# A helical minibinder against a bacterial SH3b domain-containing protein

The starting design is a 94-residue minibinder that meets its target, a bacterial SH3b domain-containing protein, with two helices and the loop between them. All structures and binding effects here are computed; none is measured.

Target sequence: MSRTIAASMLAICLAVPSLARAEADGPDSWAVTGVAGNDVLNIRAQPNATARIVGVIPPDGRDLANLGCTGIPSFAQWEQMSERARRAAGANRWCRIRYRDTEGWVRGKFLAEGS

Starting design: QPSEEERRERERERERRREEEAMQIIEDALDDAESPSAVQDPEIERLAGEIYAAIAADDFERFLALARQLLAALERNPDPRLRPLARTVRQLIQ

Computed backbone of the complex, before any changes:
Amino acid sequence: MSRTIAASMLAICLAVPSLARAEADGPDSWAVTGVAGNDVLNIRAQPNATARIVGVIPPDGRDLANLGCTGIPSFAQWEQMSERARRAAGANRWCRIRYRDTEGWVRGKFLAEGS
Amino acid sequence: QPSEEERRERERERERRREEEAMQIIEDALDDAESPSAVQDPEIERLAGEIYAAIAADDFERFLALARQLLAALERNPDPRLRPLARTVRQLIQ
């Protein structure tokens, strides 16, 4: 079983389009963090807090597909940034996600690596 | 026995630490004020985003200019949830 699977996996990895996204761009999926138990995380049509709400995610929401975030510094920029600067860039980030049947933008500070 | 160059380097380091502390204080206050479900005032949202960008770029002069604009916008906004942020920004820029 392992011998045939290893050969197939090598060929499949070369065909996977998600390889266009670097590992430093984030995980394959997010979980919700920092949302109170009696609150929700809005999904918005545009990457800003005044955009139309298209859905909500509960405080324990998981399996948010990572479809890319705004404000990702280049590798060269990131290397020269202090830890504080890296955190601020992360706090300013909006991420496009898919949660169940809903696709839209959420504030990056409410996302943690999850699955 | 610090030399004149060592004294100047210590001064620059102290200034950098004060600047970093100021940016950290505002970043934390912005994070504390953000709601996952509320609609924000567009001007305050724009200024907050520009402040985060200035912090990320380590641009203290732009950070201060934006913080002053943010304070003005906060003082015009009656939302009581923004009072702690307004107090923090006001105290920082004196």
């Amino acid at each position: 079983m392992s011998r045939t699977i290893a050969a197939s996996m090598l060929a499949i990895c070369l065909a996977v389009p998600s390889l266009a996204r670097a590992e430093a761009d984030g995980p394959d999926s997010w979980a919700v963090t920092g949302v109170a138990g009696n609150d929700v995380l809005n999904i918005r049509a545009q990457p800003n807090a005044t955009a139309r709400i298209v859905g909500v995610i509960p405080p324990d929401g998981r399996d948010l597909a990572n479809l890319g975030c705004t404000g990702i510094p280049s590798f060269a920029q990131w290397e020269q940034m202090s830890e504080r600067a890296r955190r601020a860039a992360g706090a300013n980030r909006w991420c496009r996600i898919r949660y169940r049947d809903t696709e839209g933008w959420v504030r990056g500070k409410f996302l943690a690596e999850g699955s | 026995q610090p030399s004149e160059e060592e004294r100047r380097e210590r001064e620059r380091e102290r200034e950098r630490r004060r600047e970093e502390e100021a940016m950290q204080i505002i970043e934390d206050a912005l994070d504390d004020a953000e709601s996952p479900s509320a609609v924000q005032d567009p001007e305050i949202e724009r200024l907050a985003g520009e402040i985060y960008a200035a912090i990320a770029a380590d641009d203290f002069e732009r950070f201060l200019a934006l913080a002053r604009q943010l304070l003005a916008a906060l003082e015009r906004n009656p939302d009581p949830r923004l009072r702690p942020l307004a107090r923090t920004v006001r105290q920082l820029i004196q």

Binder helices 1 and 2 lie against a helical stretch of the target carrying Arg84, Arg87 and Ala88. The connecting loop runs past the target's Leu41, Asn42, Arg107 and Phe110.

## Helix 1 and the connecting loop

A22Q replaces the binder's Ala22, a helix 1 residue with no steady target contact. The predicted effect on binding is neutral. Glutamine finds no lasting partner either, and Ala22 stays.

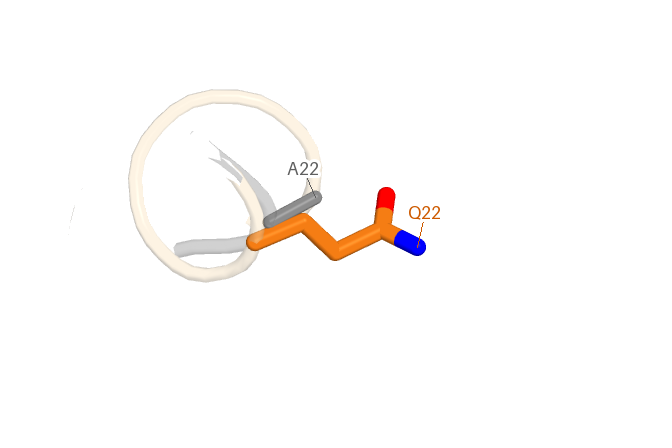
A22Q, with no target residue near enough to draw; close-ups show the old side chain in gray, the new one in orange and target residues in blue. In every panel, a dashed line is a polar contact in that particular model; a bond that most other predictions lack is treated as absent in the text.

P36T changes the loop proline, which rests on the target's Val35, Leu41 and Phe110 and shares a backbone hydrogen bond with Asn42. The expectation is that binding weakens. The variant has no reliably modelled pose. Proline probably both stiffens the loop and fits this hydrophobic patch better than polar threonine.

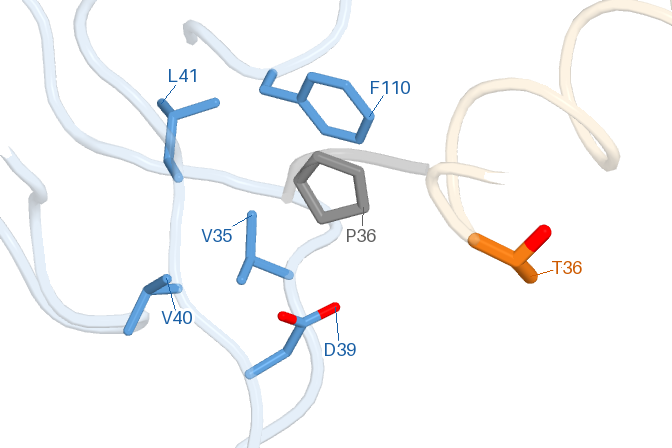
P36T overlaid on the earlier pose, with target Val35, Asp39, Val40, Leu41 and Phe110.

E20Q removes the charge from Glu20 in helix 1, which only grazes the target's Arg84. The model expects binding to fall, and cannot place the binder with confidence. Lost attraction to the arginine may contribute, but so faint a contact explains little.

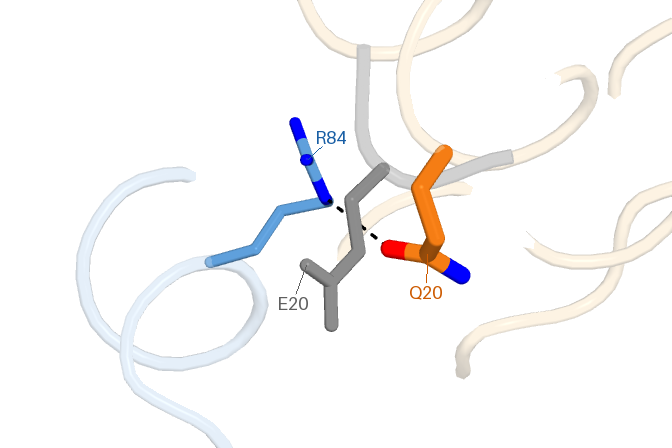
E20Q beside target Arg84.

E27M replaces a helix 1 glutamate that lies against the target's Ala88 and hydrogen-bonds to its backbone. This variant is predicted to perform far better than the starting design and becomes the best design so far. Methionine lies across target Arg84, Arg87 and Ala88, suggesting that alanine and the arginines' hydrocarbon stems favor a flexible nonpolar partner. Elsewhere, binder Asp28 gains a salt bridge to Arg87, while binder Glu45 loses one to Arg107.

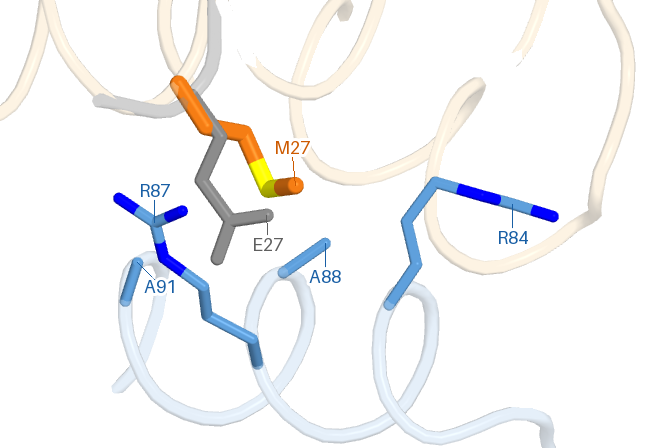
E27M with target Arg84, Arg87, Ala88 and Ala91.

## The connecting loop and helix 2

E34D shortens a loop glutamate that touches the target's Arg107, Lys109 and Phe110 and forms a salt bridge with Arg107. Predicted affinity is about flat. Aspartate gives up Phe110 but keeps the bridge, and binder Glu45 regains its own, so charge may matter more than reach. Glu34 stays.

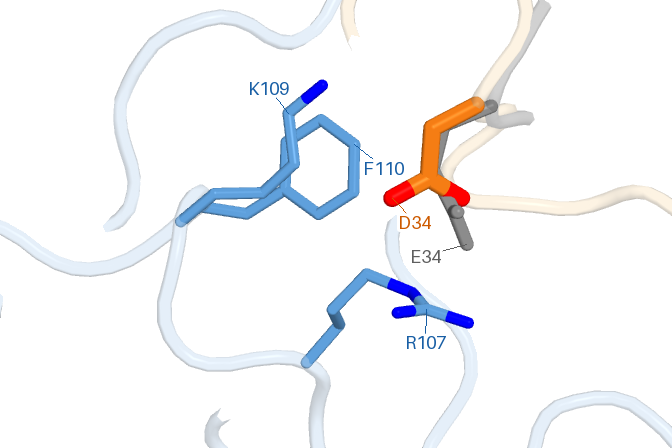
E34D with target Arg107, Lys109 and Phe110.

Q40A trims the loop's Gln40, which sits against the target's Ala49 and shares a backbone hydrogen bond with it. The computed verdict is neutral, and the replacement is not kept. Alanine preserves both contacts, so the rest of the glutamine seems dispensable.

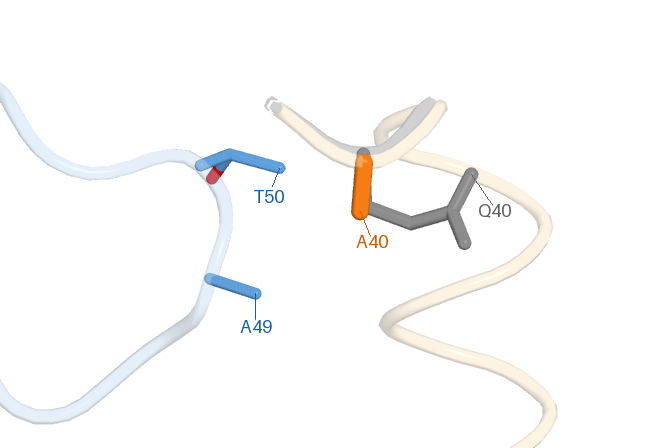
Q40A with target Ala49 and Thr50.

P36A puts a small side chain where the binder's proline meets target Val35, Leu41 and Phe110. The predicted effect is strongly unfavorable, with no dependable pose. Alanine is nonpolar, so threonine's polarity is unlikely to be the whole problem: both lack the ring's shape and backbone restraint.

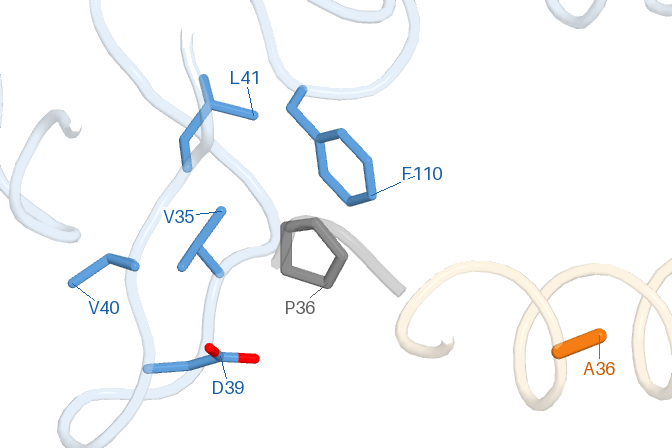
P36A overlaid on the earlier pose, with target Val35, Asp39, Val40, Leu41 and Phe110.

Y52F removes the hydroxyl from a helix 2 tyrosine that covers the target's Ala88, Ala91 and Asn92. Binding is expected to stay about the same. Phenylalanine loses Asn92 but keeps both alanines, suggesting that the ring does most of the work. Tyr52 remains.

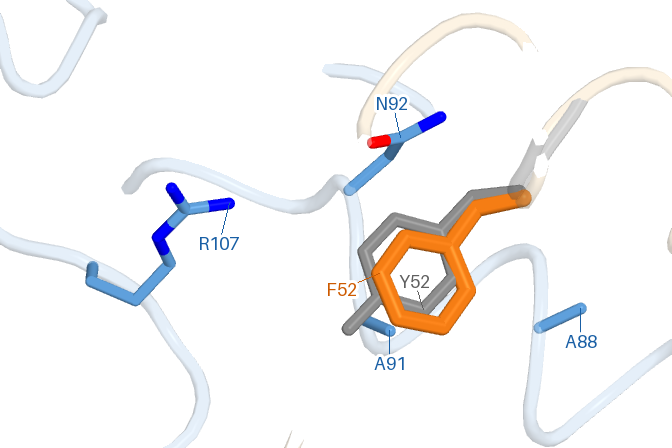
Y52F with target Ala88, Ala91, Asn92 and Arg107.

## Helix 1 beside the target's arginines

D28W replaces the binder aspartate that pairs with the target's Arg87. The model expects binding to drop relative to the best design so far. Tryptophan makes no stable contact, so the salt bridge is apparently given up for nothing.

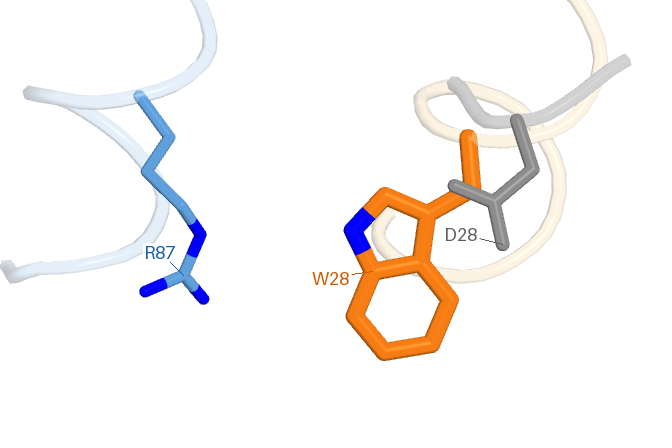
D28W beside target Arg87.

M23Y changes the binder's Met23, which leans on the target's Arg84. The variant is predicted to outperform the best design so far and takes its place, carrying M23Y/E27M forward. Tyrosine touches the same arginine. Its flat ring may suit the guanidinium group better, though the contacts alone do not show why it gains.

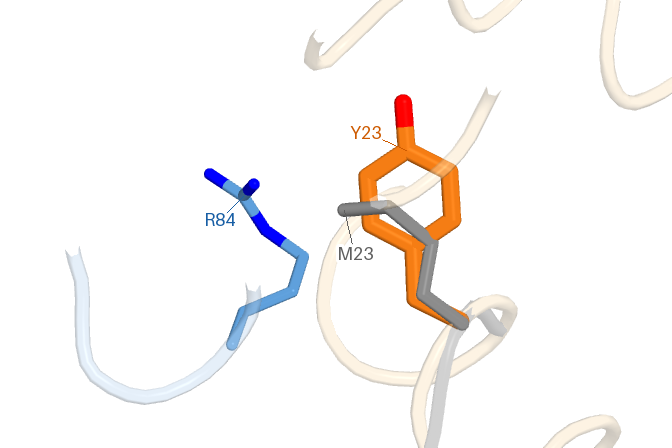
M23Y beside target Arg84.

## The connecting loop and nearby helix 2

P36R puts a long, charged residue in place of the loop proline on target Val35, Leu41 and Phe110. Predicted affinity is sharply down. The binder shifts, the arginine merely brushes target Ala36 and Asp39, and binder Ser37 loses its hold on Val40 and Asn42. New salt bridges elsewhere evidently cannot make up for the proline's fit.

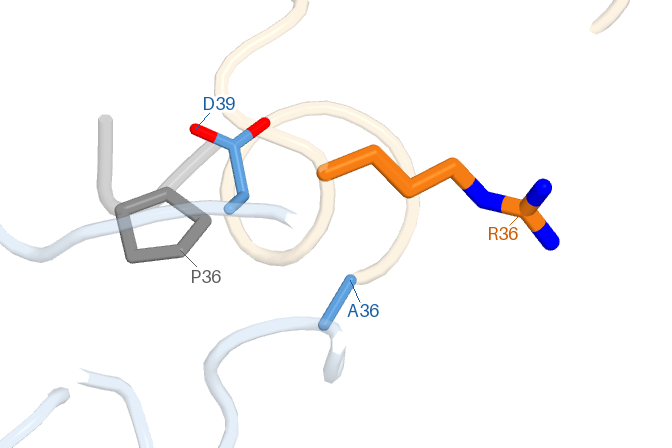
P36R with target Ala36 and Asp39, the earlier binder overlaid on the new pose.

G49R adds a side chain to helix 2 at Gly49, which is scarcely in contact with the target's Asn92. The computed verdict is neutral, and glycine stays. Arginine lies against Asn92 and makes a backbone hydrogen bond to it, but added contact need not improve a design.

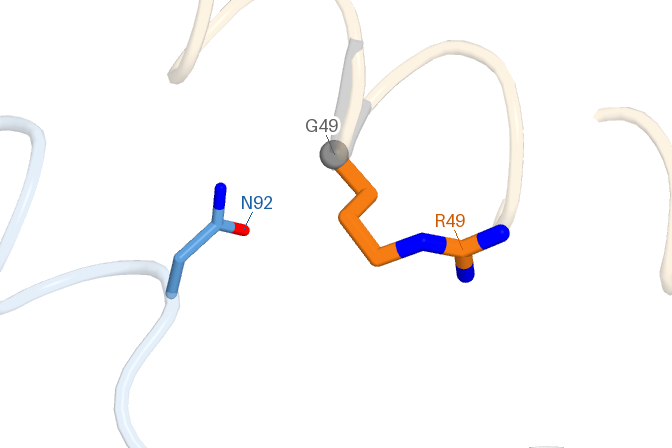
G49R beside target Asn92.

S37M replaces a loop serine that hydrogen-bonds to the target's Asp39, touches Val40 and binds Asn42 through its backbone. The prediction is strongly unfavorable. The pose moves, methionine only skims target Lys109, and binder Glu34 loses Arg107. A small hydrogen-bond donor probably helps seat the whole loop.

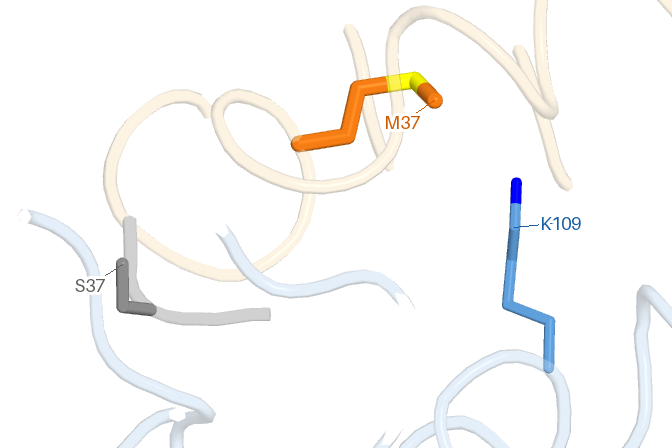
S37M with target Lys109, the earlier binder overlaid on the new pose.

S37E puts an acid at the same serine, hydrogen-bonded to target Asp39 and Asn42. Binding is expected to weaken greatly. Glutamate keeps the backbone bond to Asn42 but brings its negative charge close to Asp39. Repulsion likely adds to a problem shared with methionine: more bulk and no hydroxyl.

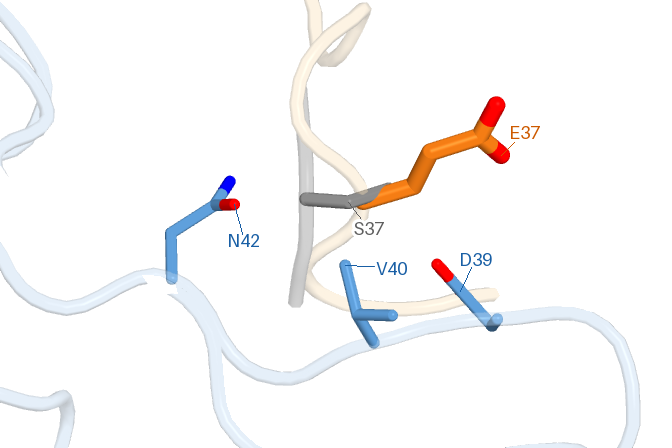
S37E with target Asp39, Val40 and Asn42.

D41L changes the loop's Asp41, which has only marginal contact with the target's Thr50. The model expects binding to hold. Leucine is just as distant, probably leaving its nonpolar surface unused, and is not kept.

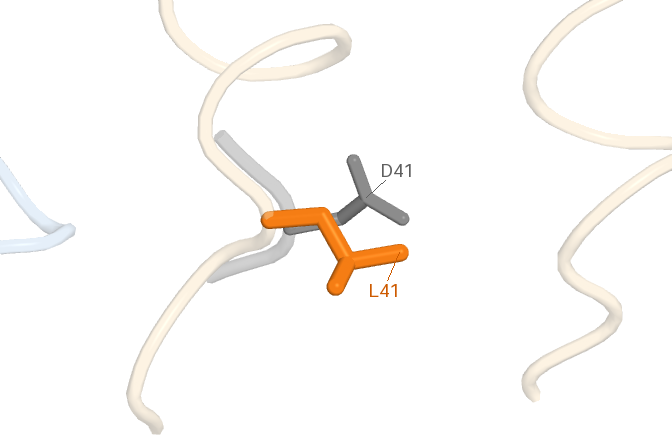
D41L, with no target residue near enough to draw.

## Acidic residues facing target Lys109 and Arg84

D31Y replaces a helix 1 aspartate that holds the target's Lys109 by a salt bridge and a backbone hydrogen bond. The variant is predicted to perform worse than the best design so far. Tyrosine keeps the backbone bond and touches target Ala91 and Lys109, but the bridge goes, as do those from binder Asp28 to Arg87 and binder Asp58 to Arg84. The lost charge pairs plausibly outweigh the added packing.

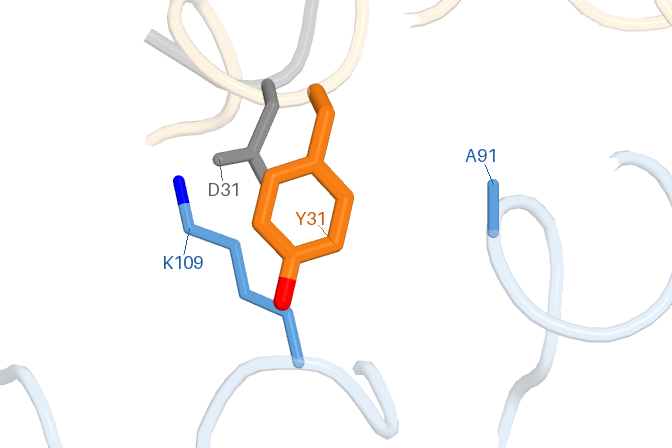
D31Y with target Ala91 and Lys109.

D58N neutralizes Asp58, which lies in the loop after helix 2 and forms a salt bridge with the target's Arg84. Predicted affinity is roughly level, so aspartate stays. Asparagine still touches Arg84 without the bridge, suggesting that this charge pair contributes little.

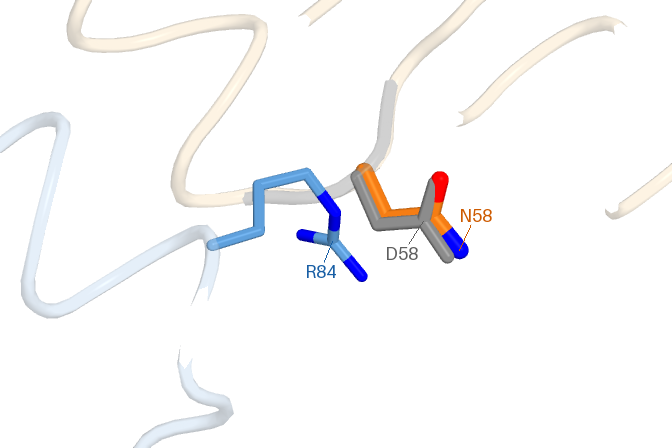
D58N beside target Arg84, the earlier binder overlaid on the new pose.

## The whole interface

The best design overall is M23Y/E27M. It is predicted to bind far better than the starting design, with a confidently modelled interface.

Final design: QPSEEERRERERERERRREEEAYQIIMDALDDAESPSAVQDPEIERLAGEIYAAIAADDFERFLALARQLLAALERNPDPRLRPLARTVRQLIQ

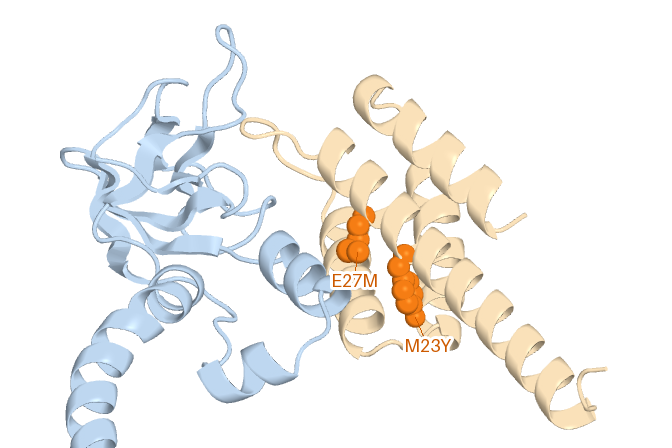
The final complex, with the target in pale blue, the binder in pale orange and the replaced side chains as orange spheres.

In the binder's connecting loop, the predictions favor proline at 36 on the target's Val35, Leu41 and Phe110, and a small hydrogen-bonding serine at 37 beside target Asp39. Every replacement tried at either position lowers predicted binding, so avoid removing the ring or putting bulk or negative charge at 37.

Against the target's helical stretch, they favor methionine at binder position 27, on Arg87 and Ala88, and tyrosine at 23, on Arg84. Either tyrosine or phenylalanine serves at 52, over target Ala88 and Ala91.

Around these, they favor the binder's acids Glu20, Asp28 and Asp31, which in the final design pair with target Arg84, Arg87 and Lys109 respectively. Trading Asp28 or Asp31 for an aromatic is predicted to cost binding. Either acid works at 34, facing target Arg107, while positions 22, 40, 41, 49 and 58 each tolerate the one replacement tried, with no predicted gain.